# Designing a nanobody against a CSD domain-containing protein

How can a binder grip a surface where exposed aromatic rings lie among charged side chains? The strands of this target, a CSD domain-containing protein, pose that problem: covering rings is favorable, but stripping water from nearby charges is costly.

Target sequence: MTTGTVKKLVSDRGFGFITADDGKDYFFHRDGLDRSLDFDRLSGGEKVTFEVESSPRGPRAAKVSAA

Starting nanobody: EVQLLESGGGLVQAGDSLRLSCAASGRTFSAYAMGWFRQAPGKEREFVAAISRSDGSTYYADSVKGRFTISRDNAKNTVYLQMNSLKPEDTAIYYCAAIPIDDPDFFRESSAYLYWGQGTQVTVSS

Structure prediction before any mutation:
């Protein structure tokens, strides 16, 4: 379980980035949001919890939910 | 946070070469793929080149292929853009940018990049 803040959204492409509390940046896709969050209502600055998943393109955030 | 600072811009003549540098500070440079973008007066910012963080694969806009070379030196936290055979059409402010995902589908999109430098001016006279 990792905590961070939504840093940037690329809303027309359905993804964004989270900066974790330790300073690392993670990609997330809208499909990685828990149903408690609505991608279209995110604006940046929201505190979230998430899991880090390995992928061929680098680690990404999954199961992203409100903190 | 990653802070990016471009250098090496200037005024040159058509046919000249110029090397741009982008120094990164802050968090681990090796965690990011790096890109160069440019914006000419009255035009939208456009993709120039990108370099993957994982295997060093390089990607170029068609307009610069064969003339520009992107490279990175992780030990120095620096990315470079070697620009050869410069043309007046290359006149622009050149920006360095960083993206924390190693996916070529995103490298060409300026909106996907998380950190940006302030830019360095390149002017190519005929």
């Amino acid at each position: 379980m990792t905590t961070g803040t939504v840093k940037k959204l690329v809303s027309d492409r359905g993804f964004g980035f989270i900066t974790a509390d330790d300073g690392k940046d993670y990609f997330f896709h809208r499909d990685g949001l828990d149903r408690s969050l609505d991608f279209d209502r995110l604006s940046g600055g929201e505190k979230v919890t998430f899991e880090v998943e390995s992928s061929p393109r680098g680690p990404r955030a999954a199961k992203v939910s409100a903190a | 946070e990653v802070q990016l600072l471009e250098s090496g811009g200037g005024l040159v003549q058509a046919g000249d070469s110029l090397r741009l540098s982008c120094a990164a500070s802050g968090r681990t440079f090796s965690a990011y793929a790096m890109g160069w973008f440019r914006q000419a007066p009255g035009k939208e910012r456009e993709f120039v080149a990108a370099i993957s963080r994982s295997d060093g694969s390089t990607y170029y806009a068609d307009s610069v292929k064969g003339r520009f070379t992107i490279s990175r030196d992780n030990a120095k936290n620096t990315v470079y853009l070697q620009m050869n055979s410069l043309k007046p059409e290359d006149t622009a402010i050149y920006y360095c940018a960083a993206i924390p995902i190693d996916d070529p589908d995103f490298f060409r999109e300026s909106s996907a990049y998380l950190y940006w430098g302030q830019g360095t001016q390149v002017t190519v006279s005929s």

All structures and outcomes here are computed predictions, not laboratory measurements. Numbering runs sequentially along each chain, without an antibody scheme. Each candidate carries substitutions in the parent, the best nanobody so far.

1. What follows from P to L at position 100, where the CDR3 proline rests against target F17 and D25? The candidate ranks worse and is dropped. Leucine also reaches target Y26 and F27, but binder F106 and A112 lose contacts with target rings. Proline's rigidity may help position the loop.

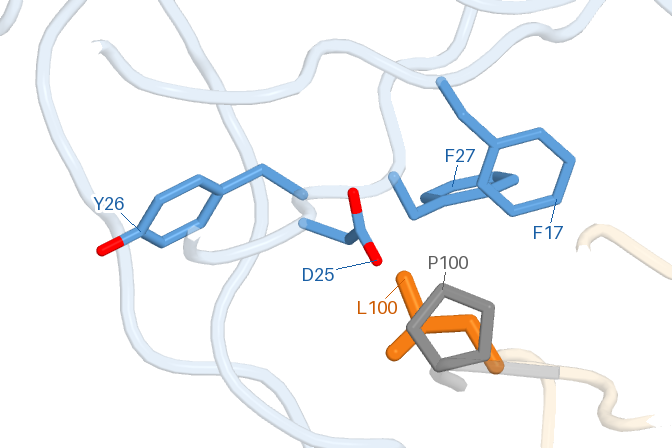
P to L at position 100 near target F17, D25, Y26 and F27, with the old side chain gray, the new orange and target residues blue. Only one of the repeated predictions is pictured each time, with dashes for its possible hydrogen bonds; the description keeps to bonds found in a majority of the models.

2. Binder I101 touches target F27, so how does I to Y at position 101 fare? It brings a large predicted gain and becomes the parent. Tyrosine contacts target F17, F27, R57, G58 and R60, hydrogen bonding to R60. A broad ring with a polar tip probably suits this border between aromatic and basic residues.

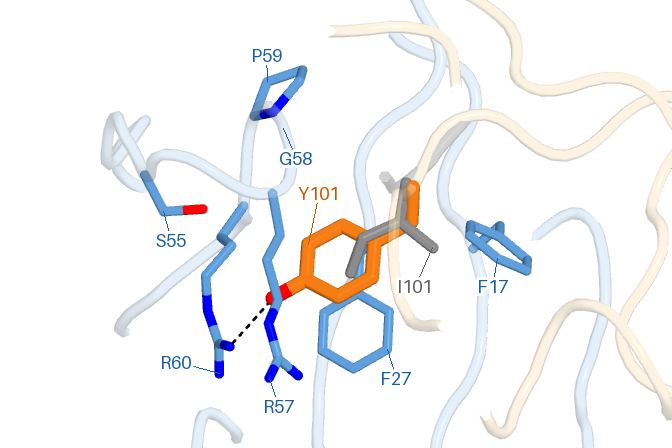
I to Y at position 101, among target F17, F27, R57 and R60.

3. Binder D102 pairs backbones with target R57, and D105 grazes target R13. What about D to S at position 102 with D to R at position 105? The ranking hardly moves, and the parent stays. Serine keeps the backbone hydrogen bond, which needs no acidic side chain. The new arginine nears the like charge of target R57 without evident net cost.

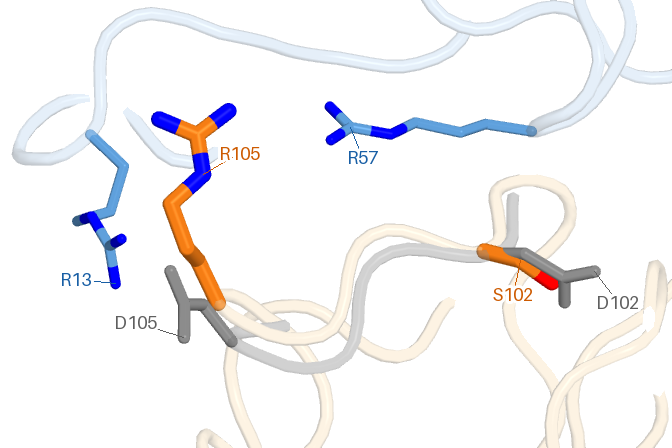
D to S at position 102 and D to R at position 105, near target R13 and R57.

4. Binder R53 hydrogen bonds to target R57's backbone, while A112 skims target K8, V10, F15 and F17. How do R to F at position 53 and A to F at position 112 perform? They come out ahead in the prediction, and both carry forward. F53 only brushes the target, whereas F112 lies against target V10, R13 and F15. This added burial may outweigh the lost hydrogen bond and a lost salt bridge from binder E109 to target R13, though neither substitution is tested alone.

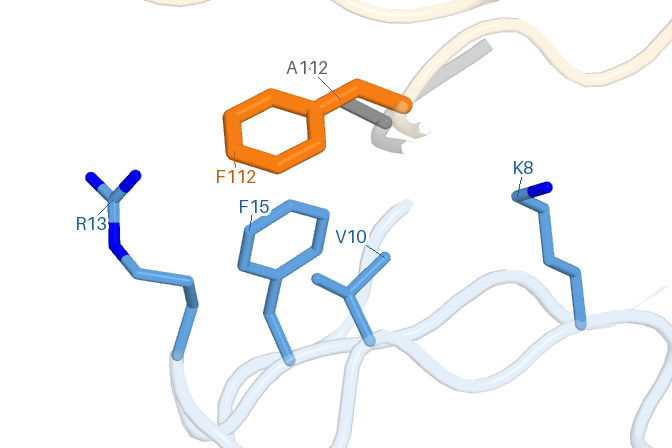
A to F at position 112, beside target K8, V10, R13 and F15.

5. Binder I99 touches target F17; F112 meets target V10, R13 and F15; and L114 contacts target K7, K8, F17 and D25. What comes of I to W at position 99, F to Y at position 112 and L to W at position 114? The candidate ranks far worse and is discarded. No reliable binding arrangement emerges. Three larger side chains might overcrowd the interface, but there are no contacts to check.

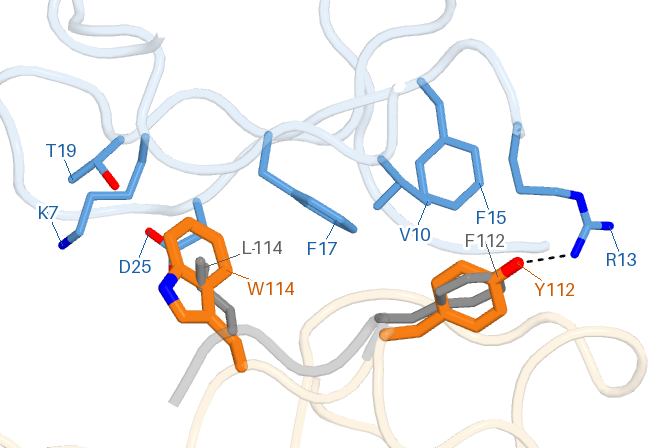
L to W at position 114 and F to Y at position 112, near target K7, F15, F17 and D25.

6. Binder R108 has no consistent target partner. Does R to K at position 108 matter? The prediction is essentially level, so the parent remains. Lysine keeps the charge and likewise finds no partner.

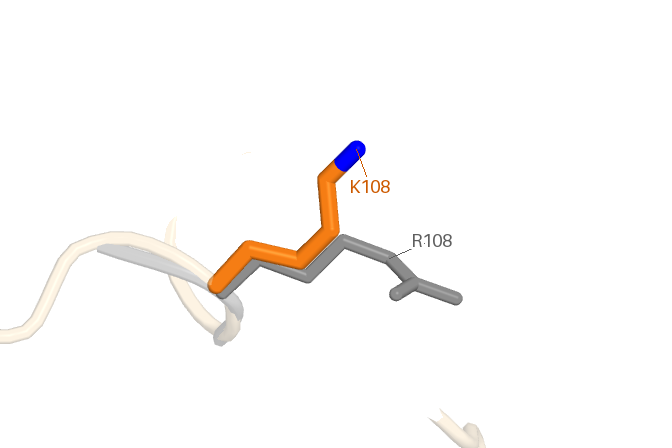
R to K at position 108, with no target residue close enough to draw.

7. Binder S111 uses its backbone to hydrogen bond to target K8. What does S to G at position 111 do? It roughly ties with the parent and is not adopted. Glycine preserves the bond, suggesting that the serine side chain adds little.

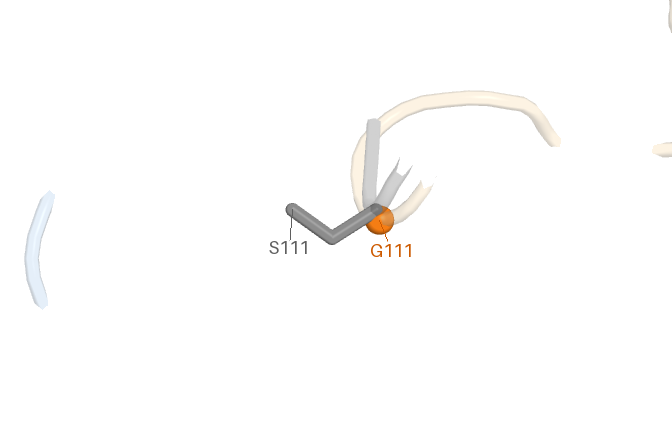
S to G at position 111, with no target residue within drawing range.

8. How does I to V at position 99, which leans on target F17, compare? It is predicted to weaken binding, so isoleucine stays. Valine still touches that ring, but neighboring contacts shift: binder F106 loses target F27 and binder F112 loses target V10, while others form. The extra carbon may support the surrounding packing.

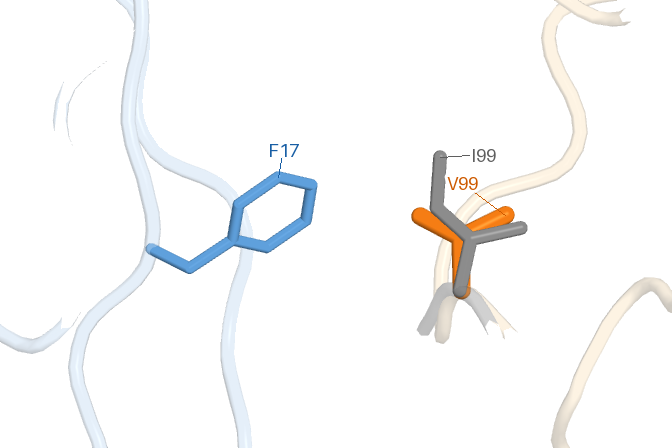
I to V at position 99, beside target F17.

9. Binder Y101 contacts target F27 and R57 and hydrogen bonds to target R60. What happens with Y to R at position 101? The two rank about equally, and tyrosine stays. Arginine lies along target F17, F27 and R57, which perhaps offsets placing its positive charge near target R57 and R60.

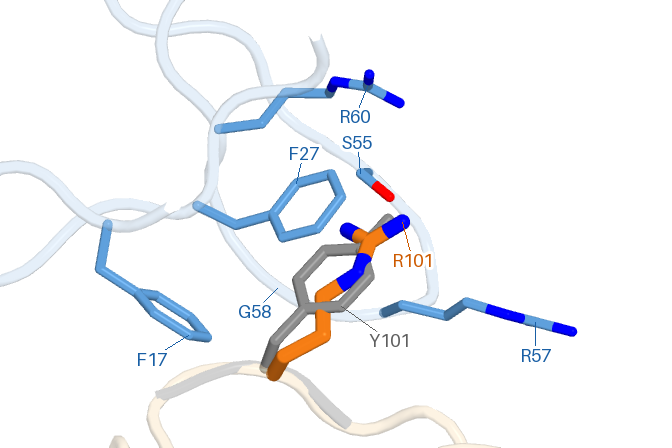
Y to R at position 101, among target F17, F27, R57 and R60.

10. What if Y to P at position 101, replacing that same tyrosine, joins Y to R at position 113, whose backbone bonds to target K8? The predicted loss is large, and neither is kept. The nanobody cannot be placed with confidence. Proline may distort the loop as well as removing the aromatic ring, but the two substitutions' effects cannot be separated.

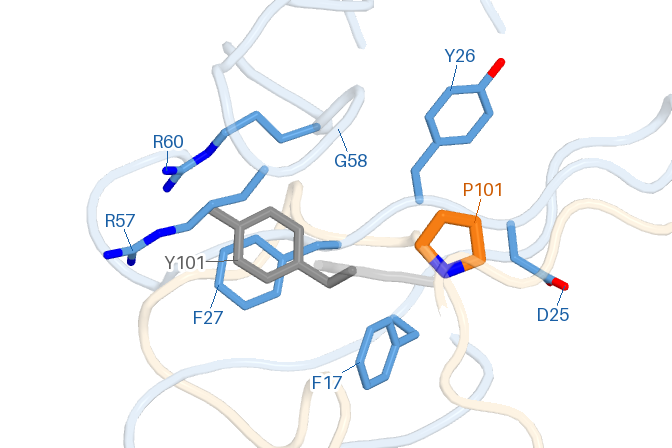
Y to P at position 101, laid onto the parent's pose near target F17, F27, R57 and R60.

11. In CDR1, binder Y32 hydrogen bonds to target D25. Where does Y to W at position 32 rank? It comes out behind in the prediction and is dropped. Tryptophan scarcely reaches the aspartate, and binder R27 loses target G23. Tyrosine's hydroxyl seems better placed to meet the carboxylate.

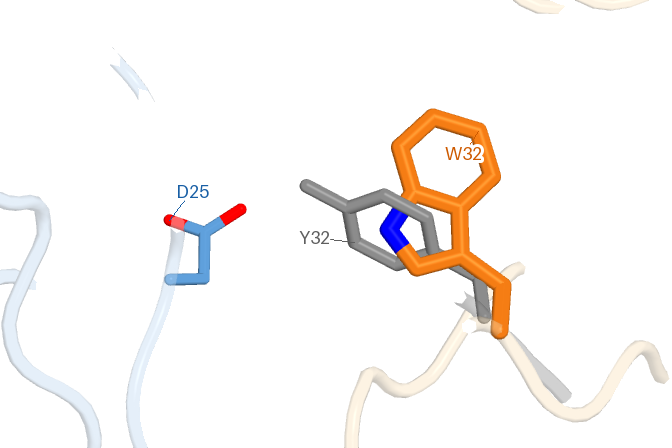
Y to W at position 32, beside target D25.

12. Binder Y32 bonds to target D25, and F106 covers target F15 and F27. What results from Y to R at position 32 with F to V at position 106? The pair is far inferior by the score and is set aside. Arginine merely skirts target R57 to P59, and valine makes no lasting contact. Both losses plausibly matter, although binder S30 picks up a bond to target D25.

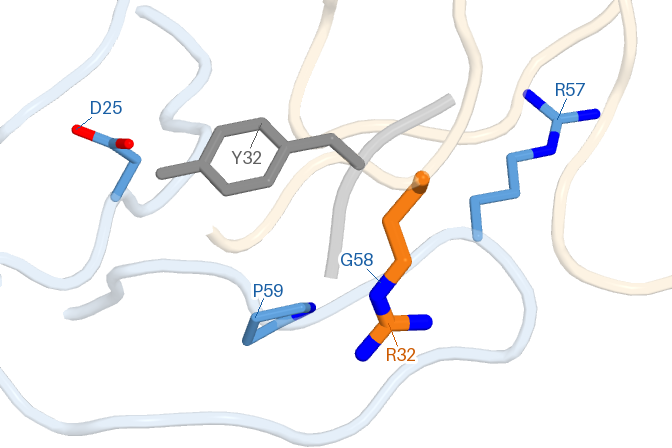
Y to R at position 32, with target D25, R57, G58 and P59.

13. Binder L114 sits against target K7, K8, F17 and D25, while Y115 touches and hydrogen bonds to that aspartate. How do L to V at position 114 and Y to H at position 115 fare? They rank worse, leaving the parent in place. Histidine keeps the hydrogen bond, but neither smaller residue packs against target D25, suggesting that enclosing it matters too.

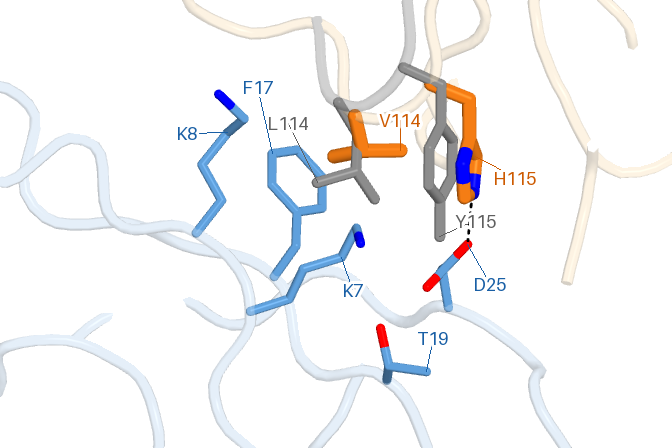
L to V at position 114 and Y to H at position 115, near target K7, K8, F17 and D25.

14. Binder Y101 meets target F27, R57 and R60, Y113 bonds to target K8, and Y115 to target D25. What about Y to D at position 101, Y to Q at position 113 and Y to V at position 115? This candidate falls far behind in the prediction and is discarded. Its placement is too uncertain for contacts to explain why, though losing three rings could remove much of the packing.

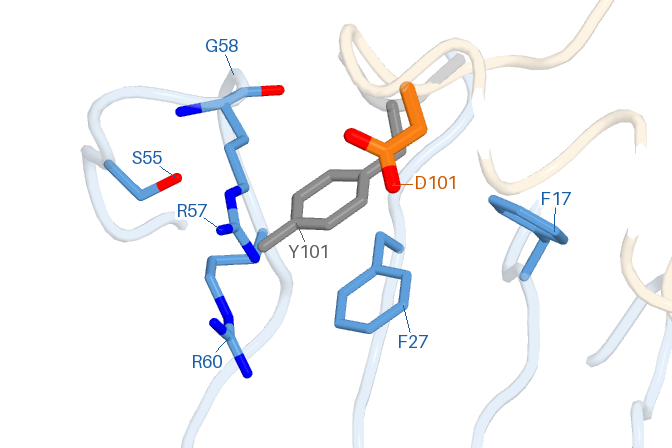
Y to D at position 101, laid onto the parent's pose near target F17, F27, R57 and R60.

15. Binder Y32 bonds to target D25, I99 touches target F17, and F106 meets target F15 and F27. What follows Y to Q at position 32, I to L at position 99 and F to A at position 106? Together they are predicted to weaken binding greatly, and none is kept. Glutamine only grazes target R57, leucine hardly reaches target F17, and alanine has no stable partner. The cost may be shared among all three.

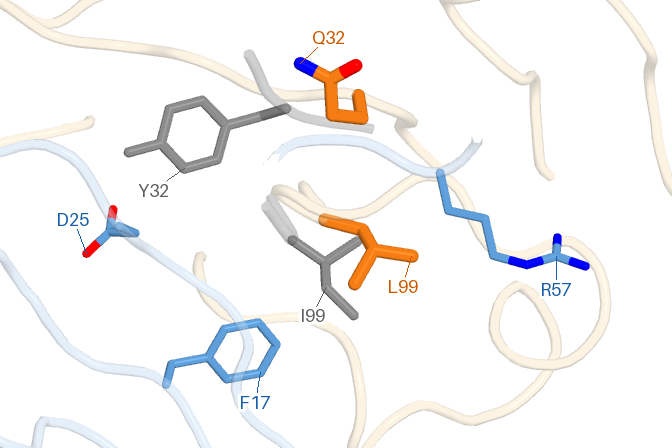
Y to Q at position 32 and I to L at position 99, with target F17, D25 and R57.

16. Binder Y101 and F106 together span target F15, F27, R57 and R60, while S111 bonds to target K8. How do Y to L at position 101, F to W at position 106 and S to L at position 111 compare? A large predicted loss leaves the parent unchanged. W106 retains both ring contacts and L111 adds target V10, but L101 touches only target F27, and binder I99, D102 and F112 each lose a contact. Reduced contact with target R57 and R60 may contribute.

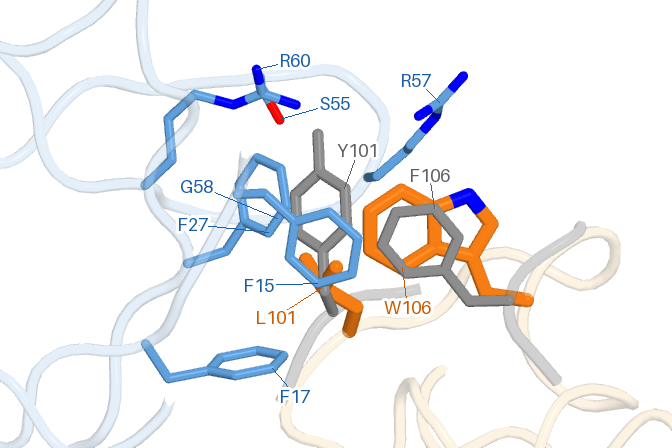
Y to L at position 101 and F to W at position 106, near target F15, F27, R57 and R60.

17. Binder S30, A31 and R108 all lack consistent target contacts. What do S to Y at position 30, A to R at position 31 and R to K at position 108 do? They are predicted to strengthen binding, and the candidate becomes the parent. Of the three, only R31 engages, lying against target K24 and hydrogen bonding to target D25's backbone. Its reach is a plausible explanation, though this candidate does not isolate it.

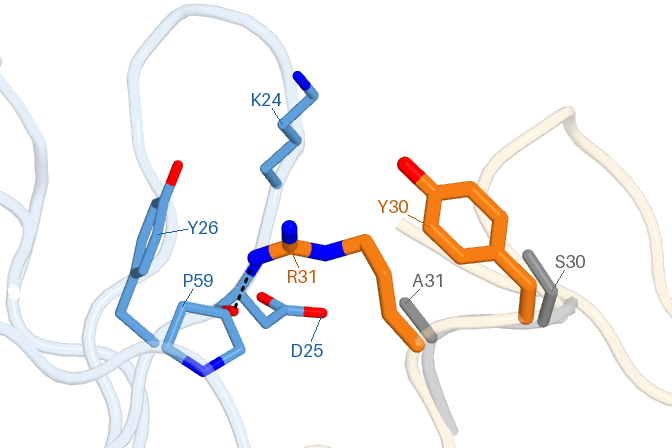
A to R at position 31 and S to Y at position 30, near target K24, D25 and Y26.

18. With binder R31 touching target K24 and D25, what does R to T at position 31 change? The candidate is inferior by the score, so arginine stays. Threonine loses both contacts, and new ones from binder R27 and Y32 apparently fail to compensate. This supports a role for arginine's long, hydrogen-bonding side chain.

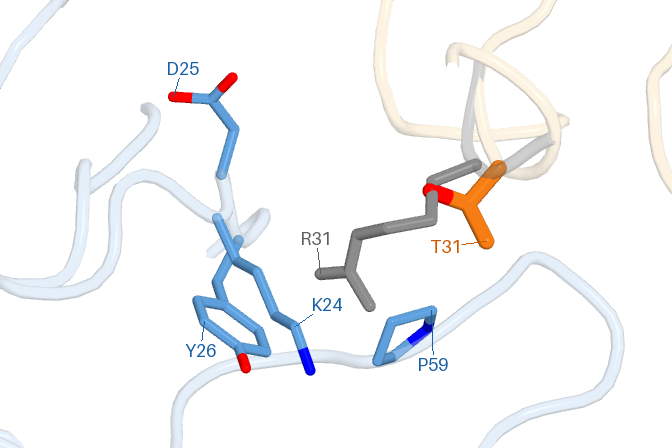
R to T at position 31, near target K24, D25 and Y26.

Candidate 17 is the best overall and ranks far better than the start, carrying Y30, R31, F53, Y101, K108 and F112.

Final nanobody: EVQLLESGGGLVQAGDSLRLSCAASGRTFYRYAMGWFRQAPGKEREFVAAISFSDGSTYYADSVKGRFTISRDNAKNTVYLQMNSLKPEDTAIYYCAAIPYDDPDFFKESSFYLYWGQGTQVTVSS

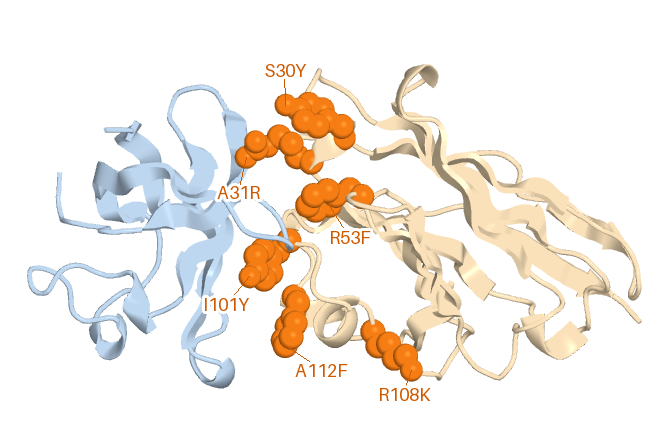
The final complex, with the target pale blue, the binder pale orange and side chains that differ from the start as orange spheres.

The predictions favor a CDR3 that covers target F15, F17 and F27, using isoleucine at binder position 99, proline at 100 and phenylalanine at 106 and 112, although those last two change only in combinations. Tyrosine at 101 gives the clearest gain, and arginine roughly matches it, suggesting a need for a long side chain with a flat, polar end. Around target D25, they favor the hydrogen bond donors R31, Y32 and Y115 on the binder, with L114 packed alongside. Binder positions 102 and 111 bond through the backbone and appear more tolerant. The predictions discourage trimming the side chains that cover the target's rings or D25, replacing Y32, and enlarging several packed positions at once.